Target, a DUF1018 domain-containing protein from Campylobacter: MTEKQAMLRRQLLSKIHTHKRYKELKASDAWETFLDCHFKICSSAKLSIKELYSCLDLLNGAINSVDEIDFKGREVIARDKKAISSAAQVDRIKELMKIIGWDELRLKKFVIKQLKIIADPFKMSVKNSSKLIYILGKIAKDKKA

Starting antibody Fv: VH: QVQLQESGPGLVAPSQSLSITCTVSGFSLSSYAFNWVRQPPGKGLEWLGMIYVGGDEYYNSALKSRLSISKDNSKSQVFLKMNSLHTDDTARYYCAREGRGHRHYWGQGTTLTVSS VL: DIVLTQSPASLSASVGETVTITCRASGNVGFFLAWYQQKQGKSPQLLVYSVFLLEDGVPSRFSGSGSGTQYSLKINSLQPEDFGSYYCQHYDENPWTFGGGTKLEIK

Modelled complex:
Amino acid sequence: MTEKQAMLRRQLLSKIHTHKRYKELKASDAWETFLDCHFKICSSAKLSIKELYSCLDLLNGAINSVDEIDFKGREVIARDKKAISSAAQVDRIKELMKIIGWDELRLKKFVIKQLKIIADPFKMSVKNSSKLIYILGKIAKDKKA
Amino acid sequence: QVQLQESGPGLVAPSQSLSITCTVSGFSLSSYAFNWVRQPPGKGLEWLGMIYVGGDEYYNSALKSRLSISKDNSKSQVFLKMNSLHTDDTARYYCAREGRGHRHYWGQGTTLTVSS
Amino acid sequence: DIVLTQSPASLSASVGETVTITCRASGNVGFFLAWYQQKQGKSPQLLVYSVFLLEDGVPSRFSGSGSGTQYSLKINSLQPEDFGSYYCQHYDENPWTFGGGTKLEIK
């Protein structure tokens, strides 16, 4: 899964989780039942991009049923959780380090102590690298304020 | 198998009202939202509005006061009504089935001419 | 309301050339931008959604890109069947809007 696809996926999840009908389903303990009924899973985090669009369509009332499960797209999501970080993610981490004023030693200590990850911050999983980028982004904004 | 077909009066005088019907087949109308889009001769596409599965309606802001979208699930028909017609409303009118945030299926369109 | 401004309004090109059509949005529509192709006398057909994802059956010579308010459609190695009109359309918040269109003609 490319970085653009990962960003798209995050935007779709954001639209779903801020949707009025999602909040109603969640408040009545019906969200997992809704997902099981339409997709045969218990978490929207496991849906493919194609299925996230269908989920948003269901919430918006653009459709009332889903034609099929996207097993191929779900396999891509599962593989991506095991993937080693991309050059683009490493470049982004280095960009944020420059903004914050951290060297590599400081970054390695942060990853071990704060994120509880014993790994090379430039060769972590895609998931852990995305988490680090998010956290460093917040730190960078605070330093600039 | 999936088909959408628009039909309408063809020619209407200014200030009169328009009703265009989109008749669908090959799927259940009650399972999908529908869009209306028009295209004046030699010009671009203009989104007019949509009706959702549950009946909620959204419209082009500039045309909202003159437009109404409705449906009859039992007849497999979606309707576009437009009041107070102008010659500028001369266009080809399309219905399109919504899915995954896109219009995958479109009708052939029907031409409306507004002329005295 | 989001206004989509396409450029150029018309474009002449030869078979085998590469062309780029642009779409500027008056506000950020994120990834919720699509491109449609319309051949003379036909209904519009979806080419690209989510800025960069090709609809099933669309040749890989088509590609979309962009972010924020600037978007583009690129057609590599034009084929005779690629001539027609192209429209960008956003499907973020209602109301939805189309760009003004780009007519691609054979040189």

The site comprises a helical surface, including Leu8, Lys15, Tyr53 and Asp57, and a loop running from Gly61 to Asp67. Antibody residues carry the prefix HC (heavy chain) or LC (light chain), unprefixed residues are the target's, and numbering is sequential along each chain. All structures and binding outcomes here are computed, and none is measured. Each candidate is compared with the parent, the best design so far.

## Candidate 1

Mutating HC Tyr32 to Asn, LC Phe32 to Met, LC Ser50 to Ala and LC Leu53 to Gln gives a candidate that ranks far worse. No reliable pose emerges. In the parent, HC Tyr32 lies against Ile63, LC Leu53 against Leu8, and LC Phe32 against Gln11, Leu12, Lys15 and Tyr53, while LC Ser50 hydrogen-bonds to Tyr53. Removing both rings and that hydroxyl plausibly undermines both chains' hold.

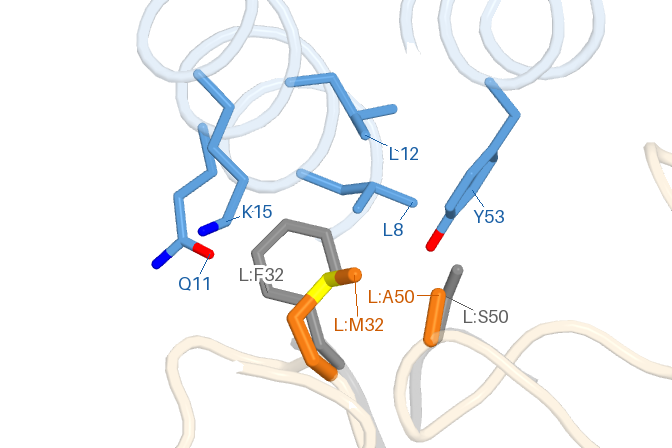
LC Phe32 to Met and LC Ser50 to Ala, overlaid on the parent's pose, with old side chains gray, new ones orange and the target's Leu8, Lys15 and Tyr53 blue. These views use one predicted model apiece and draw its polar contacts as dashes; some don't hold up in repeat predictions, and the text doesn't count them.

## Candidate 2

With HC Ala33 to Val and LC Leu53 to Arg, predicted binding is much weaker. The model cannot place the antibody with confidence. HC Ala33 fits against Ala62, backbone bonded to backbone, so a branched side chain may crowd it. Arginine may also be a poor partner for the hydrophobic Leu8.

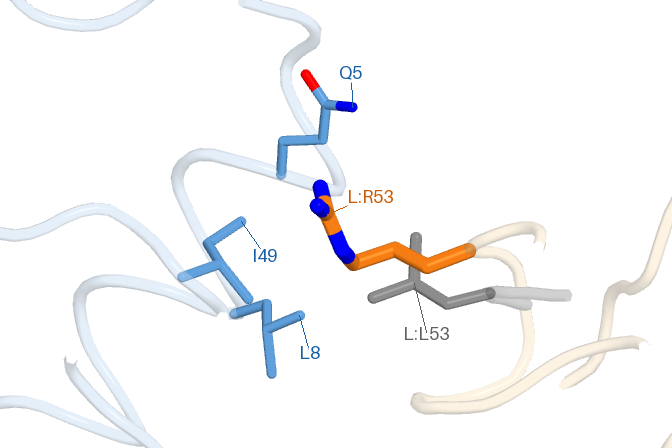
LC Leu53 to Arg beside Gln5, Leu8 and Ile49.

## Candidate 3

HC Ser31 to Asn with HC Tyr32 to Ile ranks better and becomes the parent. HC Asn31 keeps the serine's hydrogen bonds to Asn64 and also packs against it, while HC Ile32 takes over the contact with Ile63. The added packing may explain the gain, although neither mutation is tested alone.

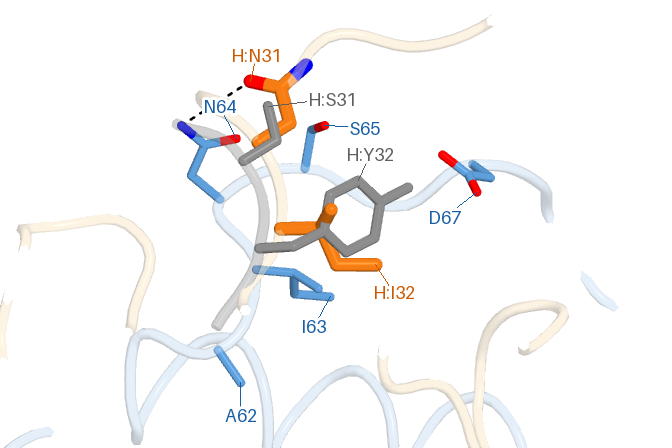
HC Ser31 to Asn and HC Tyr32 to Ile beside Ile63 and Asn64.

## Candidate 4

Combining HC Tyr52 to Phe with LC Phe31 to Ile ranks far worse. The pose becomes uncertain. The parent's HC Tyr52 covers Asn60, Gly61 and Ala62, and LC Phe31 covers Met7, Leu8 and Gln11. Isoleucine may lack the ring's reach, though the missing tyrosine hydroxyl could also matter.

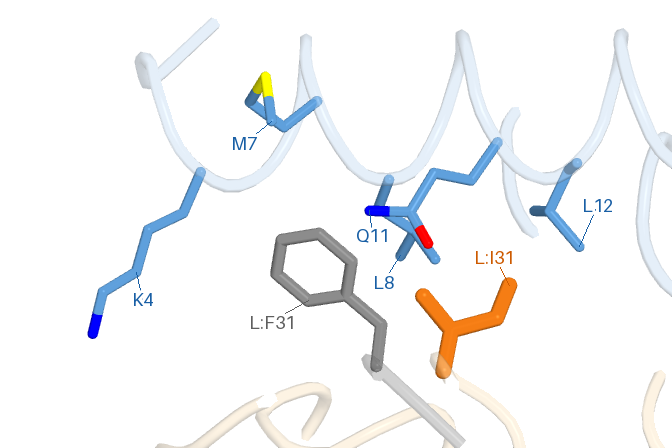
LC Phe31 to Ile beside Met7, Leu8 and Gln11.

## Candidate 5

HC Tyr52 to Ser, LC Phe31 to Ile, LC Phe52 to Gly and LC Leu53 to Phe are together predicted to bind much more weakly. No dependable complex forms. Rings disappear from both the loop and the first helix, where LC Phe52 meets Lys4, Gln5 and Leu8. A new ring replacing LC Leu53, which only grazes the target, apparently cannot compensate.

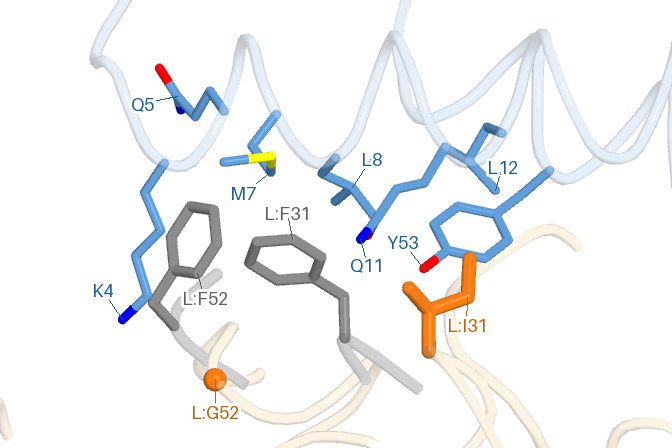
LC Phe31 to Ile and LC Phe52 to Gly near Lys4, Gln5, Met7 and Leu8.

## Candidate 6

The candidate carrying HC Arg97 to Tyr and LC Phe52 to Leu ranks far worse. Its placement is unresolved. Leucine may cover the first helix less well than phenylalanine. HC Arg97 has no stable target contact, so any effect there is probably indirect, perhaps through the shape of CDR-H3.

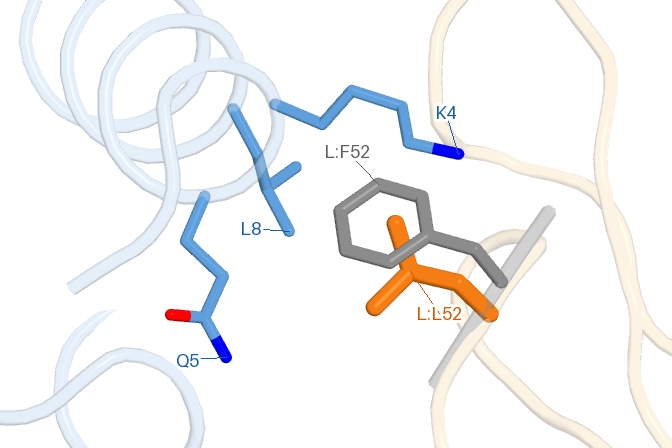
LC Phe52 to Leu, overlaid on the parent's pose, beside Lys4, Gln5 and Leu8.

## Candidate 7

HC Gly101 to Thr and LC Glu93 to Pro leave the ranking essentially unchanged, and the parent is kept. A marginal contact with Tyr53 gives way to an equally faint one between HC Thr101 and Ser54. LC Glu93, which only brushes Lys15 in this parent, seems to have little to lose.

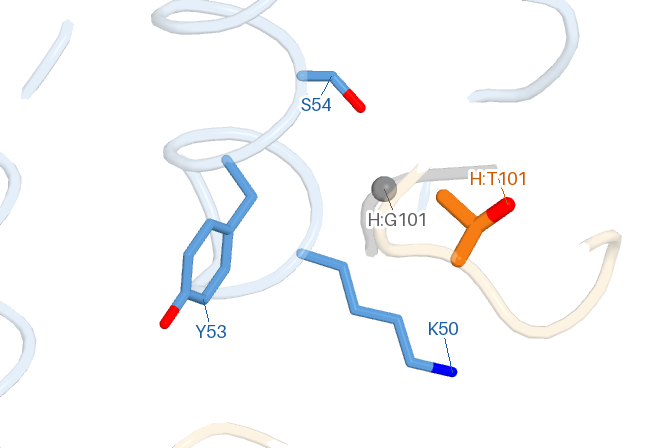
HC Gly101 to Thr near Lys50, Tyr53 and Ser54.

## Candidate 8

With HC Ile32 to Tyr, HC Val53 to Thr, HC Arg100 to Gln and HC Gly101 to Ser, the antibody is predicted to bind more tightly, and all are carried forward. The restored HC Tyr32 packs on Ile63 and now hydrogen-bonds to Asp67. HC Thr53, similar in shape to valine, retains its contacts and adds hydrogen bonds to Asn64 and the Gly61 backbone.

HC Gln100 leaves Tyr53 for Val66 and Asp67, bonding to the latter's backbone, and HC Ser101 reaches Lys50. The new polar contacts plausibly outweigh the loss of one bond from HC Asn31 to Asn64 and some light-chain packing on Leu8.

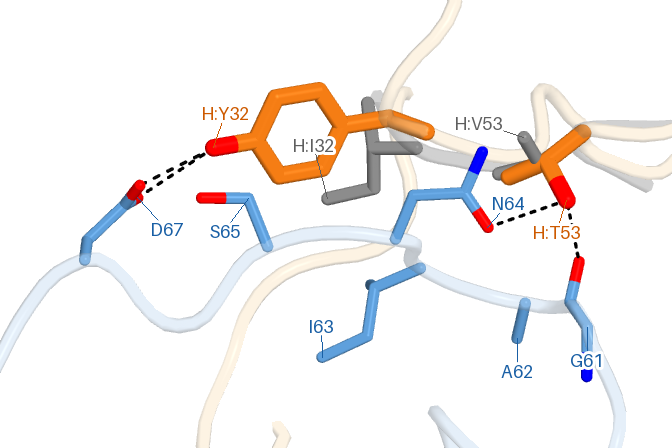
HC Val53 to Thr and HC Ile32 to Tyr beside Gly61, Ile63, Asn64 and Asp67.

## Candidate 9

Predicted binding is much weaker after HC Asn31 to Glu, HC Thr53 to Ser, LC Ser50 to Val and LC Phe52 to Pro. No convincing pose remains. Valine cannot supply the hydrogen bond to Tyr53, and proline removes the ring from Lys4 and Gln5. The heavy-chain mutations may also loosen the fit around Asn64.

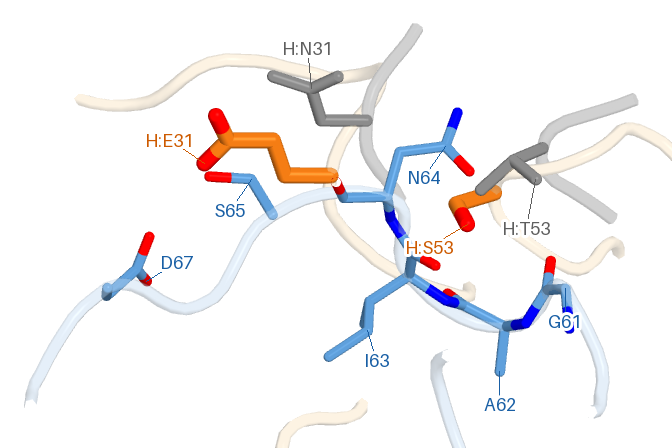
HC Thr53 to Ser and HC Asn31 to Glu, overlaid on the parent's pose, beside Gly61, Asn64 and Ser65.

## Candidate 10

LC Phe32 to Ser with LC Phe52 to Gly ranks far worse. Both positions lose touch with the target, giving up Leu12, Lys15 and Tyr53 at one and Lys4 and Gln5 at the other. HC Gln100 also releases Val66 and Asp67. Such small residues presumably cannot span the gap to the helices.

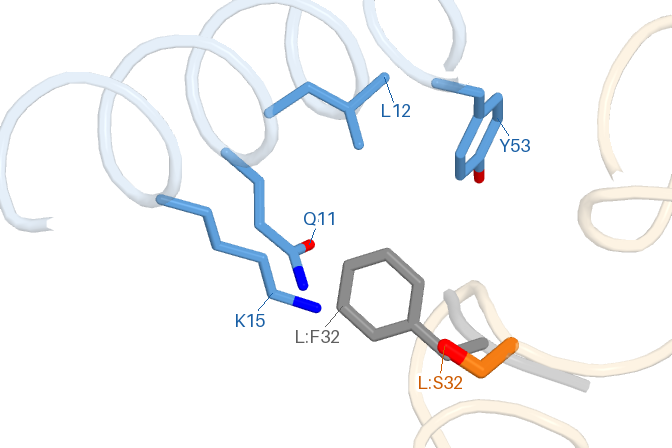
LC Phe32 to Ser near Leu12, Lys15 and Tyr53.

## Candidate 11

Introducing HC Ala33 to Trp, HC Thr53 to Tyr, LC Phe32 to Trp and LC Tyr91 to Trp yields much weaker predicted binding. HC Trp33 keeps its contacts with Ala62, and LC Trp32 even adds Leu8. However, HC Tyr53 loses the threonine's hydrogen bonds to Gly61 and Asn64, bonding instead to the Ala62 backbone. LC Trp91 abandons both the packing and the hydrogen bond to Tyr53. The extra bulk seems to displace close-fitting contacts.

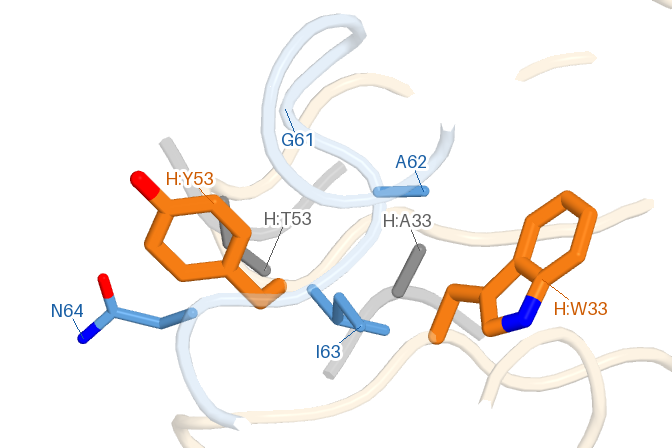
HC Thr53 to Tyr and HC Ala33 to Trp beside Gly61, Ala62, Ile63 and Asn64.

## Candidate 12

HC Thr53 to Lys plus LC Phe31 to Tyr ranks far worse. The binding mode is left undetermined. A long, charged lysine is unlikely to reproduce threonine's short-range bonds to the loop, and the added hydroxyl may be unwelcome near Met7 and Leu8.

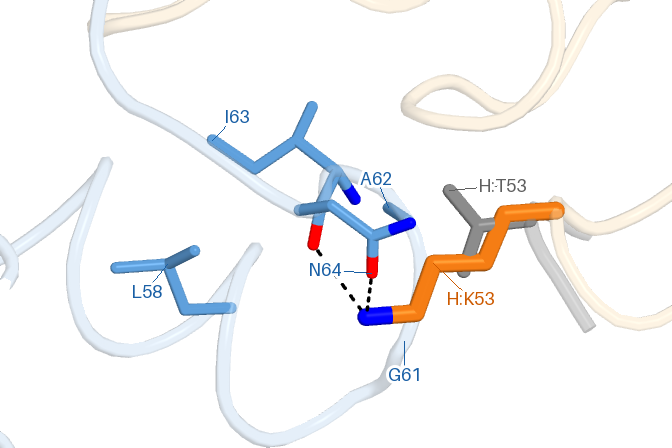
HC Thr53 to Lys near Gly61, Ile63 and Asn64.

## Candidate 13

After LC Ser50 to Tyr and LC Phe52 to Thr, the antibody is expected to bind much more weakly. It adopts no trustworthy pose. Tyrosine probably holds its hydroxyl too far out to mimic serine's bond to Tyr53, and threonine offers Lys4 and Gln5 little surface.

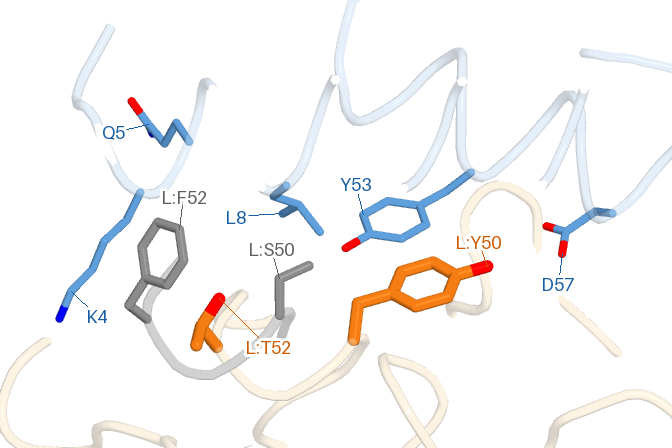
LC Ser50 to Tyr and LC Phe52 to Thr near Lys4, Gln5, Leu8 and Tyr53.

## Candidate 14

Pairing HC Tyr32 to Phe with LC Ser50 to Thr ranks far worse. HC Phe32 still meets Ile63 but has no hydroxyl for Asp67. LC Thr50 keeps the bond to Tyr53 and gains packing there and on Leu8, yet LC Tyr91 stops packing on Tyr53 and LC Leu53 leaves Ile49. Either the lost hydroxyl or crowding by the new methyl could be responsible.

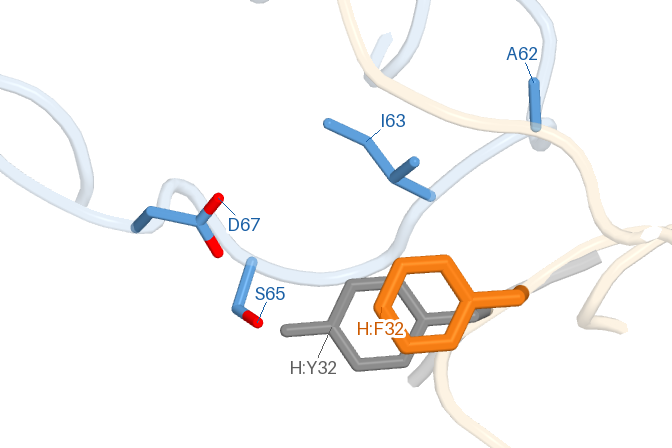
HC Tyr32 to Phe beside Ile63 and Asp67.

## Candidate 15

HC Glu98 to Ile with HC His102 to Tyr is predicted to bind more tightly, and both are kept. HC Glu98 packs on Ala62 but sits near the like-charged Asp57, so isoleucine, which makes no lasting target contact, may help by relieving repulsion. HC Tyr102 lies against Ile63, whereas the histidine meets Tyr53. HC Gln100 moves from Val66 and Asp67 to pack on Tyr53 and hydrogen-bond to Asp57.

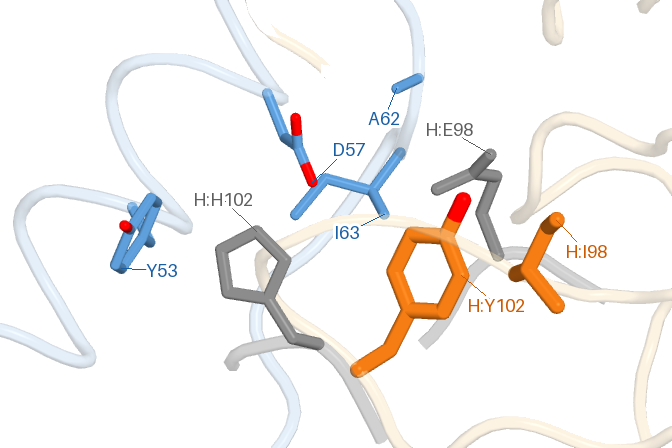
HC His102 to Tyr and HC Glu98 to Ile near Tyr53, Asp57, Ala62 and Ile63.

## What the predictions favor

Candidate 15 is the best design overall and ranks far better than the start, with a confidently modelled interface. It differs at HC Asn31, HC Thr53, HC Ile98, HC Gln100, HC Ser101 and HC Tyr102.

Final sequence: VH: QVQLQESGPGLVAPSQSLSITCTVSGFSLSNYAFNWVRQPPGKGLEWLGMIYTGGDEYYNSALKSRLSISKDNSKSQVFLKMNSLHTDDTARYYCARIGQSYRHYWGQGTTLTVSS VL: DIVLTQSPASLSASVGETVTITCRASGNVGFFLAWYQQKQGKSPQLLVYSVFLLEDGVPSRFSGSGSGTQYSLKINSLQPEDFGSYYCQHYDENPWTFGGGTKLEIK

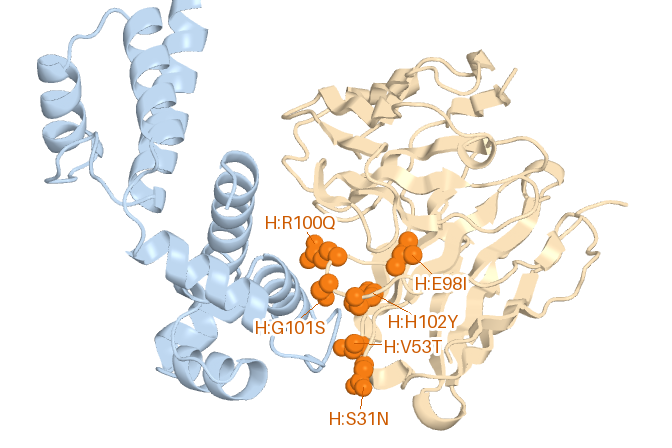
The final complex, with the target pale blue, the antibody pale orange and side chains that differ from the start as orange spheres.

Along the target's loop, the predictions favor backbone pairing through HC positions 30, 31, 33 and 53, with a small HC Ala33 and a compact, hydrogen-bonding HC Thr53. Tyrosines supply the packing: HC Tyr52 on Asn60 to Ala62, and HC Tyr32 and HC Tyr102 on Ile63, with HC Tyr32 also bonding to Asp67. Near Asp57, they favor neutral donors such as HC Gln100 and HC Ser101, and no acid at HC position 98.

On the helices, the favored designs keep phenylalanines at LC positions 31, 32 and 52. They surround Tyr53 with LC Tyr49, LC Ser50 and LC Tyr91, and offer Lys15 the acidic LC Asp92 and LC Glu93, although the latter appears replaceable. The changes to avoid are shrinking these rings, replacing LC Ser50, and adding bulk or charge at HC positions 33 and 53. Since mutations are always tested in combination, each preference for a single position remains an inference.